Biochemist: This site mixes exposed hydrocarbon with acidic and basic side chains, so an antibody must cover greasy surface without burying unpaired charge. The target is an Enterobacteriaceae ADP-ribosyl-(dinitrogen reductase) hydrolase, possibly just one domain.

Target: MTIVISKEIEDKLTNKHKVTIKEVHESLANFKGNLLIDNREQHRTNPPTNWFIAETNQRRELKVCFMIIDGDIHIKTAFEPNELERKIYAKHGKKTA

Starting Fv: VH: QVQLVQSGAEVKKPGASVKLSCKASGYTFTSSLMHWVRQAPGQSLEWLGWISPYTGKTQYSQKFQDRVTITRDTSARTSYMELSSLRSGDTAVYFCARGGEDFGLLELDYWGKGTLVTVSS VL: DIQMTQSPDSLAVSLGERATINCKSSQSVYFSDLKRDGLAWYQQKPGQPPKVLIYWGSNRYSGVPDRFSASGSGTDFTLTISSLQAADVAVYYCHQLYDGRITFGQGTKVEIK

Backbone model:
Amino acid sequence: MTIVISKEIEDKLTNKHKVTIKEVHESLANFKGNLLIDNREQHRTNPPTNWFIAETNQRRELKVCFMIIDGDIHIKTAFEPNELERKIYAKHGKKTA
Amino acid sequence: QVQLVQSGAEVKKPGASVKLSCKASGYTFTSSLMHWVRQAPGQSLEWLGWISPYTGKTQYSQKFQDRVTITRDTSARTSYMELSSLRSGDTAVYFCARGGEDFGLLELDYWGKGTLVTVSS
Amino acid sequence: DIQMTQSPDSLAVSLGERATINCKSSQSVYFSDLKRDGLAWYQQKPGQPPKVLIYWGSNRYSGVPDRFSASGSGTDFTLTISSLQAADVAVYYCHQLYDGRITFGQGTKVEIK
Repeated sequence: MTIVISKEIEDKLTNKHKVTIKEVHESLANFKGNLLIDNREQHRTNPPTNWFIAETNQRRELKVCFMIIDGDIHIKTAFEPNELERKIYAKHGKKTA
Repeated sequence: QVQLVQSGAEVKKPGASVKLSCKASGYTFTSSLMHWVRQAPGQSLEWLGWISPYTGKTQYSQKFQDRVTITRDTSARTSYMELSSLRSGDTAVYFCARGGEDFGLLELDYWGKGTLVTVSS
Repeated sequence: DIQMTQSPDSLAVSLGERATINCKSSQSVYFSDLKRDGLAWYQQKPGQPPKVLIYWGSNRYSGVPDRFSASGSGTDFTLTISSLQAADVAVYYCHQLYDGRITFGQGTKVEIK
């Protein structure tokens, strides 16, 4: 298993979202909740896109979106979540006690 | 709800081949690896391999790589496992199991009920 | 292949007592990029497929009682049942998926003493 970030995705993260590769790795390492699936009709993918919210080591909150392909984590995007996304994740992304 | 429905029991003679099926429902078939695992009576679990239903890429156990073939039919949401050159030591229950969704390559969170394959002369 | 060795092969524990099962890998299964071990634990009762208990070394799977816990890192791992119940009589397996291939331990049978 590896974390795959294509050049196209790296450029999008850096230029559009101002997110570094290091920040993506930190969010993956710090993630502790459940993964959610992006079910929105206009963003529906095959395979489905998974997402979570987690902090970087500097406490920057990131929504990270990825696909699992061939046993690897393929990053699709990462950016600071909006308030709706935070509320969705708080409701559905926490692990059940 | 996730279900993995496996084909029925098989009785084979040594030297034959067997092809088992595993039909998935209740989740996106292409989102998780499909694994095949066997267990001989009273013995430990043995992993045979996995297939990516999305790409068709496979990874096999070194022990079985010369005799096992794992395939899938994405439209039927079905994985197949074929084991060739059967011998009595291949008598076992054969399971399919999916990789979990929580980076979910590692844990096998849903399993089929298993298919008994008996190899007898 | 990475070899997985469990100890003991069988274990008899009185109801309400602690059961401890060890699992050792022939090489590290630690993913430094994810800060997680590629290790899972399973429970199997006769005539049933295995059920996952623990993934990523120490995370309880949904619905698994909190008397099940796991610890360890790298090559040495432990599954603990803090207070054994009759329903916990089963065979327990560890496995790794570090190198793209799964290897199971040989299993540990847990019985009531």

Structural biologist: Every structure and outcome here is computed, and no affinity is measured. Numbering runs sequentially along each chain. Antibody residues carry VH or VL, and the rest are the target's. The parent is the best design so far.

Biochemist: First come VH p.Glu101Gln, p.Asp102Ser and p.Leu105Gly in CDR-H3, with VL p.Phe31Ser. VH Glu101 grazes Leu35, VH Asp102 pairs with Lys95, VH Leu105 rests on Met1, Ile68 and Gly71, and VL Phe31 on Met1. Is predicted binding raised, lowered or preserved?

Structural biologist: Preserved, so the parent stays. The salt bridge and that packing disappear, but VH Trp50 meets Asp70, VL Leu34 meets Met1, and VL Arg36 hydrogen-bonds to the Ala29 backbone, perhaps compensating.

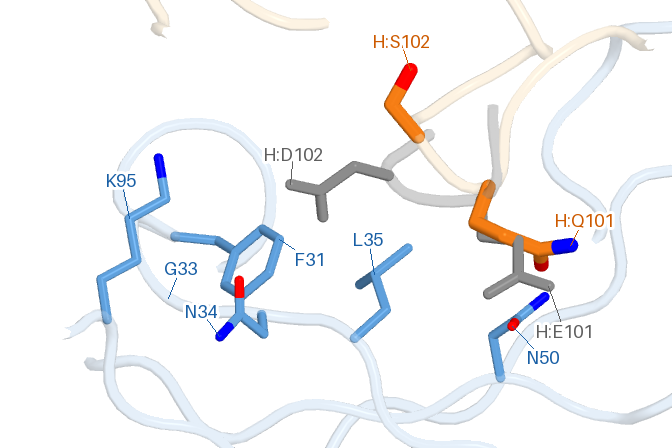
VH p.Glu101Gln and p.Asp102Ser near Leu35, Asn50 and Lys95, with old side chains gray, new ones orange and target residues blue. Dashes in these pictures mark polar contacts in a single prediction; the text follows the consensus of the predictions, so the two can differ.

Biochemist: Take VH p.Leu105Thr with VL p.Gly100Lys, in CDR-L3, where the glycine has no steady contact. Better or worse than the parent?

Structural biologist: Better in the prediction, and both carry forward. VH Thr105 gives up the leucine's packing, while VL Lys100 forms a salt bridge with Asp72 and a hydrogen bond to the Asp70 backbone. A cation plausibly suits this acidic loop, though the mutations arrive together.

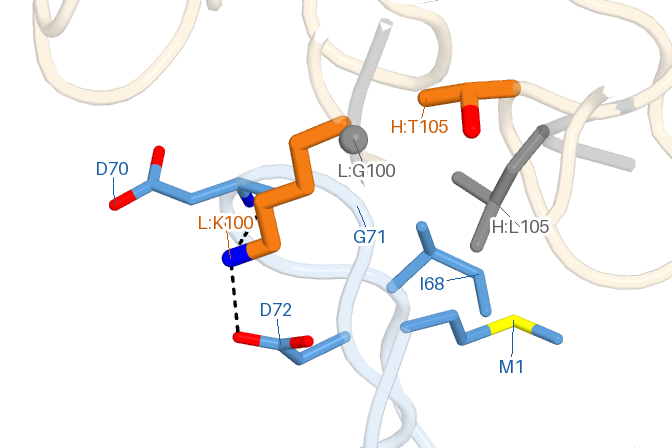
VH p.Leu105Thr and VL p.Gly100Lys near Ile68, Asp70 and Asp72.

Biochemist: VH Asp102 now only brushes Leu35. Is my colleague right that VH p.Asp102Tyr weakens predicted binding?

Structural biologist: No, it strengthens it, and this mutant becomes the parent. The tyrosine merely skims Asn34 and Leu35, while VL Arg36 gains packing and a backbone hydrogen bond at Ala29. Shedding an unpaired charge beside hydrocarbon may help, but the ring's contacts explain little.

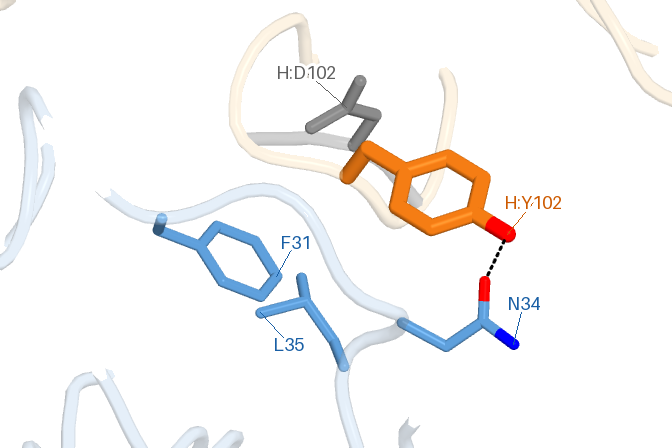
VH p.Asp102Tyr beside Phe31, Asn34 and Leu35.

Biochemist: VL Asn59, in CDR-L2, has no steady partner. Is VL p.Asn59Asp likely to hurt?

Structural biologist: No, the modelled interaction stays about the same, and the parent stands. The aspartate finds no partner here either.

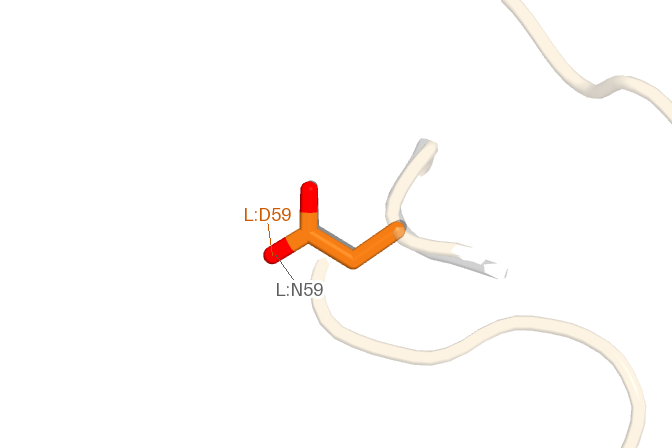
VL p.Asn59Asp, with no target residue near enough to draw.

Biochemist: Predict complex formation with VH p.Trp50Phe, VH p.Phe103Leu and VL p.Lys100Phe. VH Trp50 lies against Asp70, VH Phe103 against Leu28, Phe31, Phe66 and Ile73, and VL Lys100 holds the acidic loop.

Structural biologist: It is predicted to be strongly disfavoured, so we keep the parent. No reliable pose emerges from which to read contacts. Shrinking two aromatics and removing the charge could each contribute.

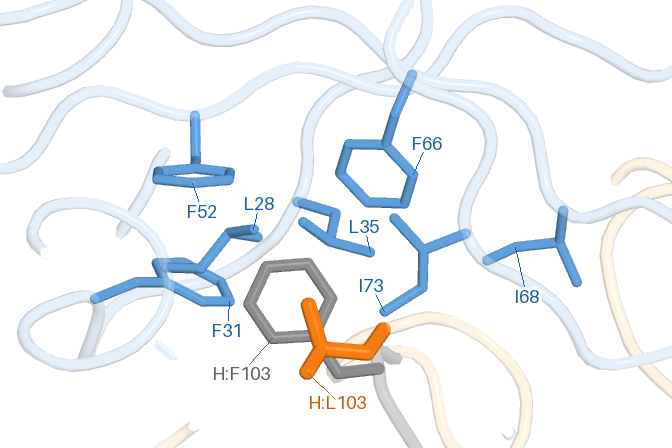
VH p.Phe103Leu with Leu28, Phe31, Phe66 and Ile73.

Biochemist: VH Ser52, in CDR-H2, sits against Asp70 and hydrogen-bonds to it. What does VH p.Ser52Arg do to predicted binding?

Structural biologist: It lowers it sharply, and is dropped. The arginine makes no steady contact, the pose shifts, and CDR-H1 loses its contacts with Asn46 and Pro48. Despite the complementary charge, there is probably no room for so long a side chain.

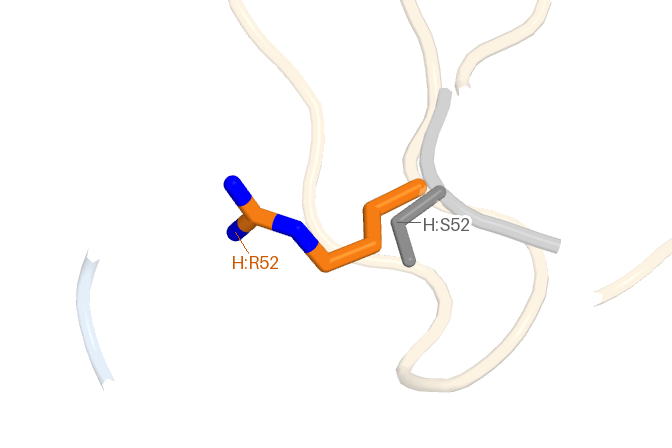
VH p.Ser52Arg, with the old binder laid onto the new pose and no target residue near enough to draw.

Biochemist: Next are VH p.Ser52Gly and p.Thr105Gly, with VL p.Asp33Asn and p.Arg60Asn. VH Ser52 bonds to Asp70, VH Thr105 grazes Ile68 and Gly71, VL Asp33 grazes Ile3, His25 and Ala29, and VL Arg60 has no steady partner. Better or worse?

Structural biologist: Better, as modelled, and all four are kept. VL Asn33 settles on His25, VL Asn60 brushes Lys95, and VL Tyr98 makes a backbone-to-backbone hydrogen bond with Met1. The glycines hardly touch the target but may let the loops sit closer. No single mutation can claim the gain, though the serine's hydrogen bond looks dispensable.

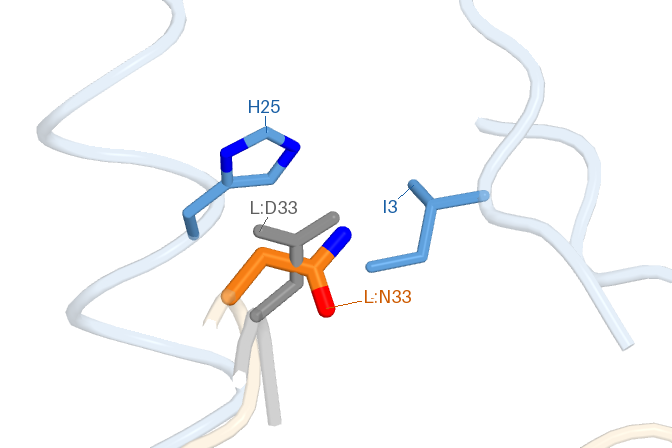
VL p.Asp33Asn beside Ile3 and His25.

Biochemist: VL Lys100 now lies on Gly71 as well as bonding to Asp70 and Asp72. My colleague expects VL p.Lys100Ser to bind more poorly. Is that so?

Structural biologist: Yes, the prediction agrees, and the lysine stays. Serine loses all those contacts, presumably lacking both reach and charge. This lone mutation shows that the lysine itself contributes.

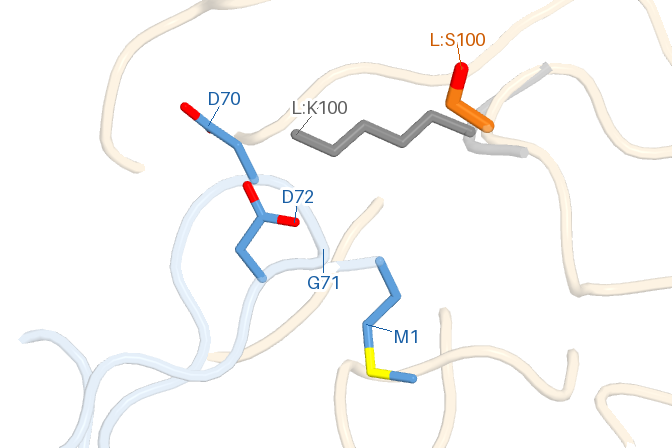
VL p.Lys100Ser near Asp70, Gly71 and Asp72.

Biochemist: Are VH p.Gly52Ser, VH p.Leu106Phe and VL p.Asn59Asp together likely to hurt? VH Gly52 skims Asp70, VH Leu106 rests on Met1, and VL Asn59 remains unengaged.

Structural biologist: Yes, predicted binding weakens, so the parent stays. VH Ser52 regains its bond to Asp70, and VL Asp59 still lacks a partner. VH Phe106 lies on Gly71 instead of Met1, and VL Tyr98 loses its bond to Met1. Loosening that terminus may be the cost.

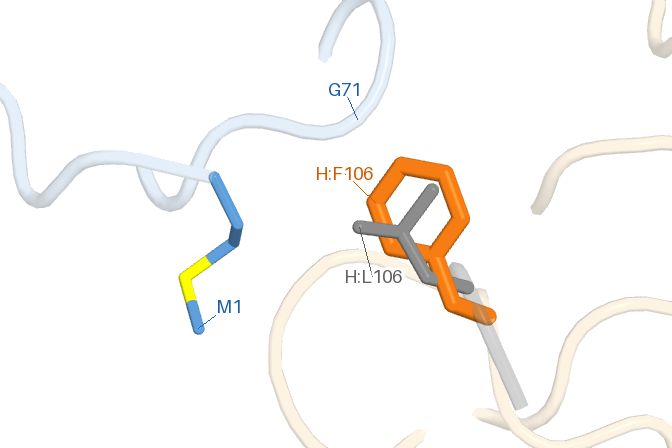
VH p.Leu106Phe near Met1 and Gly71.

Biochemist: Predict complex formation with VH p.Gly52Ser and p.Leu106Phe again, now with VL p.Leu97Val. VL Leu97 just brushes Met1.

Structural biologist: It is predicted to be essentially unaffected, leaving the parent in place. The same Met1 contacts go, and the valine has no steady partner. However, VH Thr30 gains Pro47, VL Asn33 gains Ile3, and VL Leu34 trades Leu28 for Ile73. These may offset the loss, so Met1 alone cannot explain both outcomes.

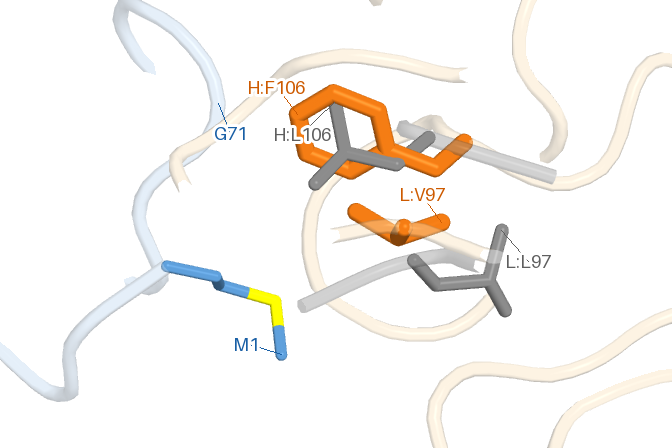
VH p.Leu106Phe and VL p.Leu97Val near Met1 and Gly71.

Biochemist: Combine VH p.Glu101Gly with VL p.Asn59Asp and p.Leu97Val. VH Glu101 grazes Leu35, Ile37, Phe66 and Ile68, VL Asn59 is free, and VL Leu97 skims Met1. Does predicted binding rise, fall or hold?

Structural biologist: It rises, giving a new parent. VL Asp59 now pairs with Lys32, VH Tyr102 hydrogen-bonds to the Gly33 backbone, and VH Leu106 adds Gly71. VH Gly101 and VL Val97 touch only lightly. Removing a carboxylate from greasy surroundings may let the interface resettle, bringing the once idle aspartate into reach, but the credit is shared.

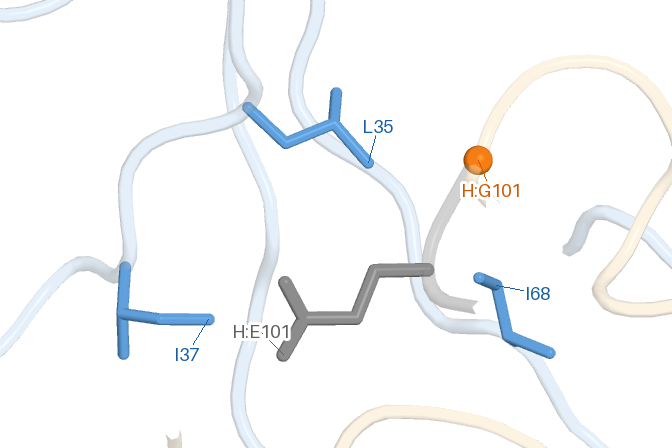
VH p.Glu101Gly beside Leu35, Ile37 and Ile68.

Biochemist: VH Ser32, in CDR-H1, grazes Ile68, and VH Thr55 both touches and hydrogen-bonds to Asp70. Would VH p.Ser32Glu with p.Thr55Asn be better or worse?

Structural biologist: Far worse in the prediction, and neither is kept. VH Asn55 retains the hydrogen bond and VH Lys57 gains a salt bridge to Asp70, but both, along with VH Leu33, stop packing against it. VH Glu32 brings charge near Leu35 and Ile68. Either change could be costly.

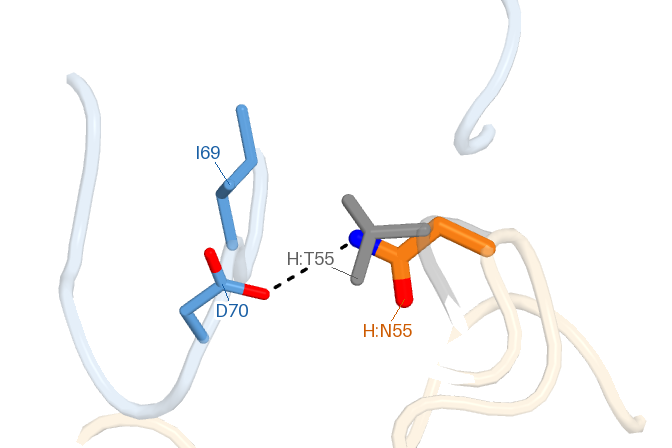
VH p.Thr55Asn beside Ile69 and Asp70.

Biochemist: VH Tyr54 covers Asn46 and Pro47 and bonds to the Asn46 backbone, while VH Gly101 skims Leu35, Phe66, Ile68 and Ile73. Does VH p.Tyr54Asp with p.Gly101Glu bind more poorly, as my colleague thinks?

Structural biologist: Yes, it is predicted to be far poorer, with no trustworthy pose, and the parent stays. Earlier parents accommodate VH Glu101, so I suspect the lost ring, though this pair cannot settle that.

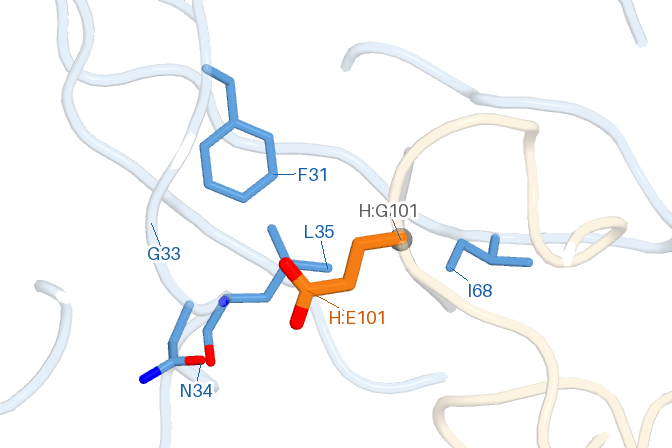
VH p.Gly101Glu near Leu35 and Ile68, with the mutant laid onto the parent's pose.

Biochemist: Are VH p.Tyr102Arg, p.Phe103Tyr and p.Gly104Ser, with VL p.Asn33Ala, likely to hurt? VH Tyr102 lies on Phe31 and Lys32 and bonds to Gly33. VH Phe103 now only grazes Met1 and Gly71, VH Gly104 skims Met1 and the Ile68 to Ile73 stretch, and VL Asn33 meets His25.

Structural biologist: Yes, severely in the model, so all are dropped. VH Arg102 and VH Tyr103 bond to the target's backbone, and VH Ser104 meets Met1. But the pose shifts, VH Leu106 leaves Met1 and Gly71, and the VL packing on His25 goes. The new bonds apparently cannot repay those losses.

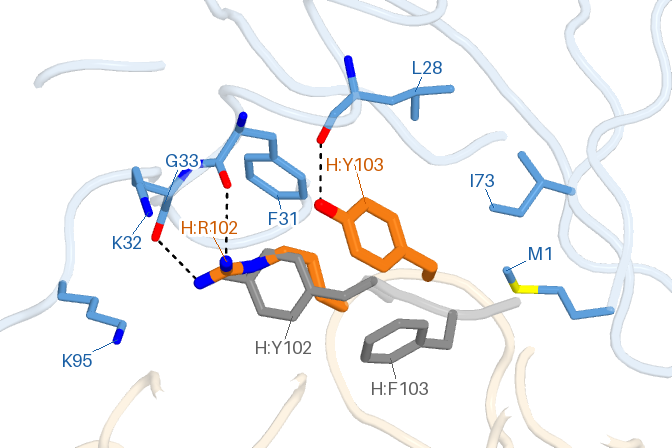
VH p.Tyr102Arg and p.Phe103Tyr near Leu28, Phe31, Lys32 and Ile73.

Biochemist: Predict complex formation with VH p.Ser32Phe and VL p.Tyr55Asp. VH Ser32 grazes Ile68, and VL Tyr55, in the framework, grazes Phe31 and Lys32.

Structural biologist: It is predicted to be strongly disfavoured, and the parent stays. VH Phe32 reaches Ile37, and VL Asp55 only brushes Lys95. Meanwhile VH Leu33 loses Asp70, VH Tyr102 loses Gly33, and VH Leu106 loses Met1. Added bulk or the missing tyrosine may unsettle neighbouring loops.

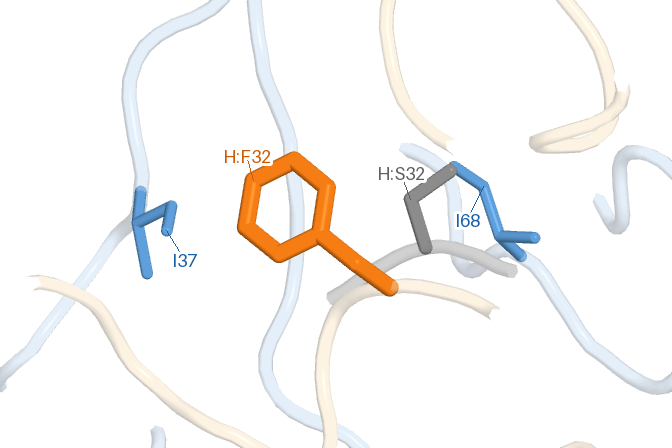
VH p.Ser32Phe beside Ile37 and Ile68.

Biochemist: Which design comes out best?

Structural biologist: The current parent, which has a confidently modelled interface and far better predicted binding than the start. It carries VH p.Ser52Gly, p.Glu101Gly, p.Asp102Tyr and p.Leu105Gly, with VL p.Asp33Asn, p.Asn59Asp, p.Arg60Asn, p.Leu97Val and p.Gly100Lys.

Final Fv: VH: QVQLVQSGAEVKKPGASVKLSCKASGYTFTSSLMHWVRQAPGQSLEWLGWIGPYTGKTQYSQKFQDRVTITRDTSARTSYMELSSLRSGDTAVYFCARGGGYFGGLELDYWGKGTLVTVSS VL: DIQMTQSPDSLAVSLGERATINCKSSQSVYFSNLKRDGLAWYQQKPGQPPKVLIYWGSDNYSGVPDRFSASGSGTDFTLTISSLQAADVAVYYCHQVYDKRITFGQGTKVEIK

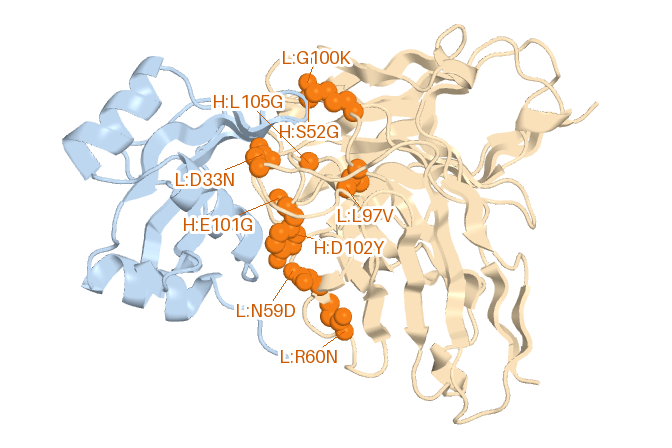
The final complex, with the target pale blue, the binder pale orange and side chains that differ from the start as orange spheres.

Biochemist: So what does this target want?

Structural biologist: Single mutations give the firmest lessons. The predictions favor a long cation at VL 100 for the Asp70 to Asp72 loop, tyrosine over aspartate at VH 102 beside Phe31 and Lys32, and a small residue at VH 52.

With less certainty, they favor close packing around Asp70 from VH Leu33, Trp50, Thr55 and Lys57, and an aromatic at VH 54 over Pro47. VH Leu106 covers Met1, VL Asn33 and Leu34 meet His25, and VL Asp59 pairs with Lys32 when the surrounding loops allow. Glycine suits VH 101 and 105.

Avoid arginine at VH 52, and be wary of bulk or charge at VH 32 and carboxylates beside the Leu35 and Ile68 patch. In these models, a new hydrogen bond or salt bridge is a poor bargain when the surrounding packing is lost.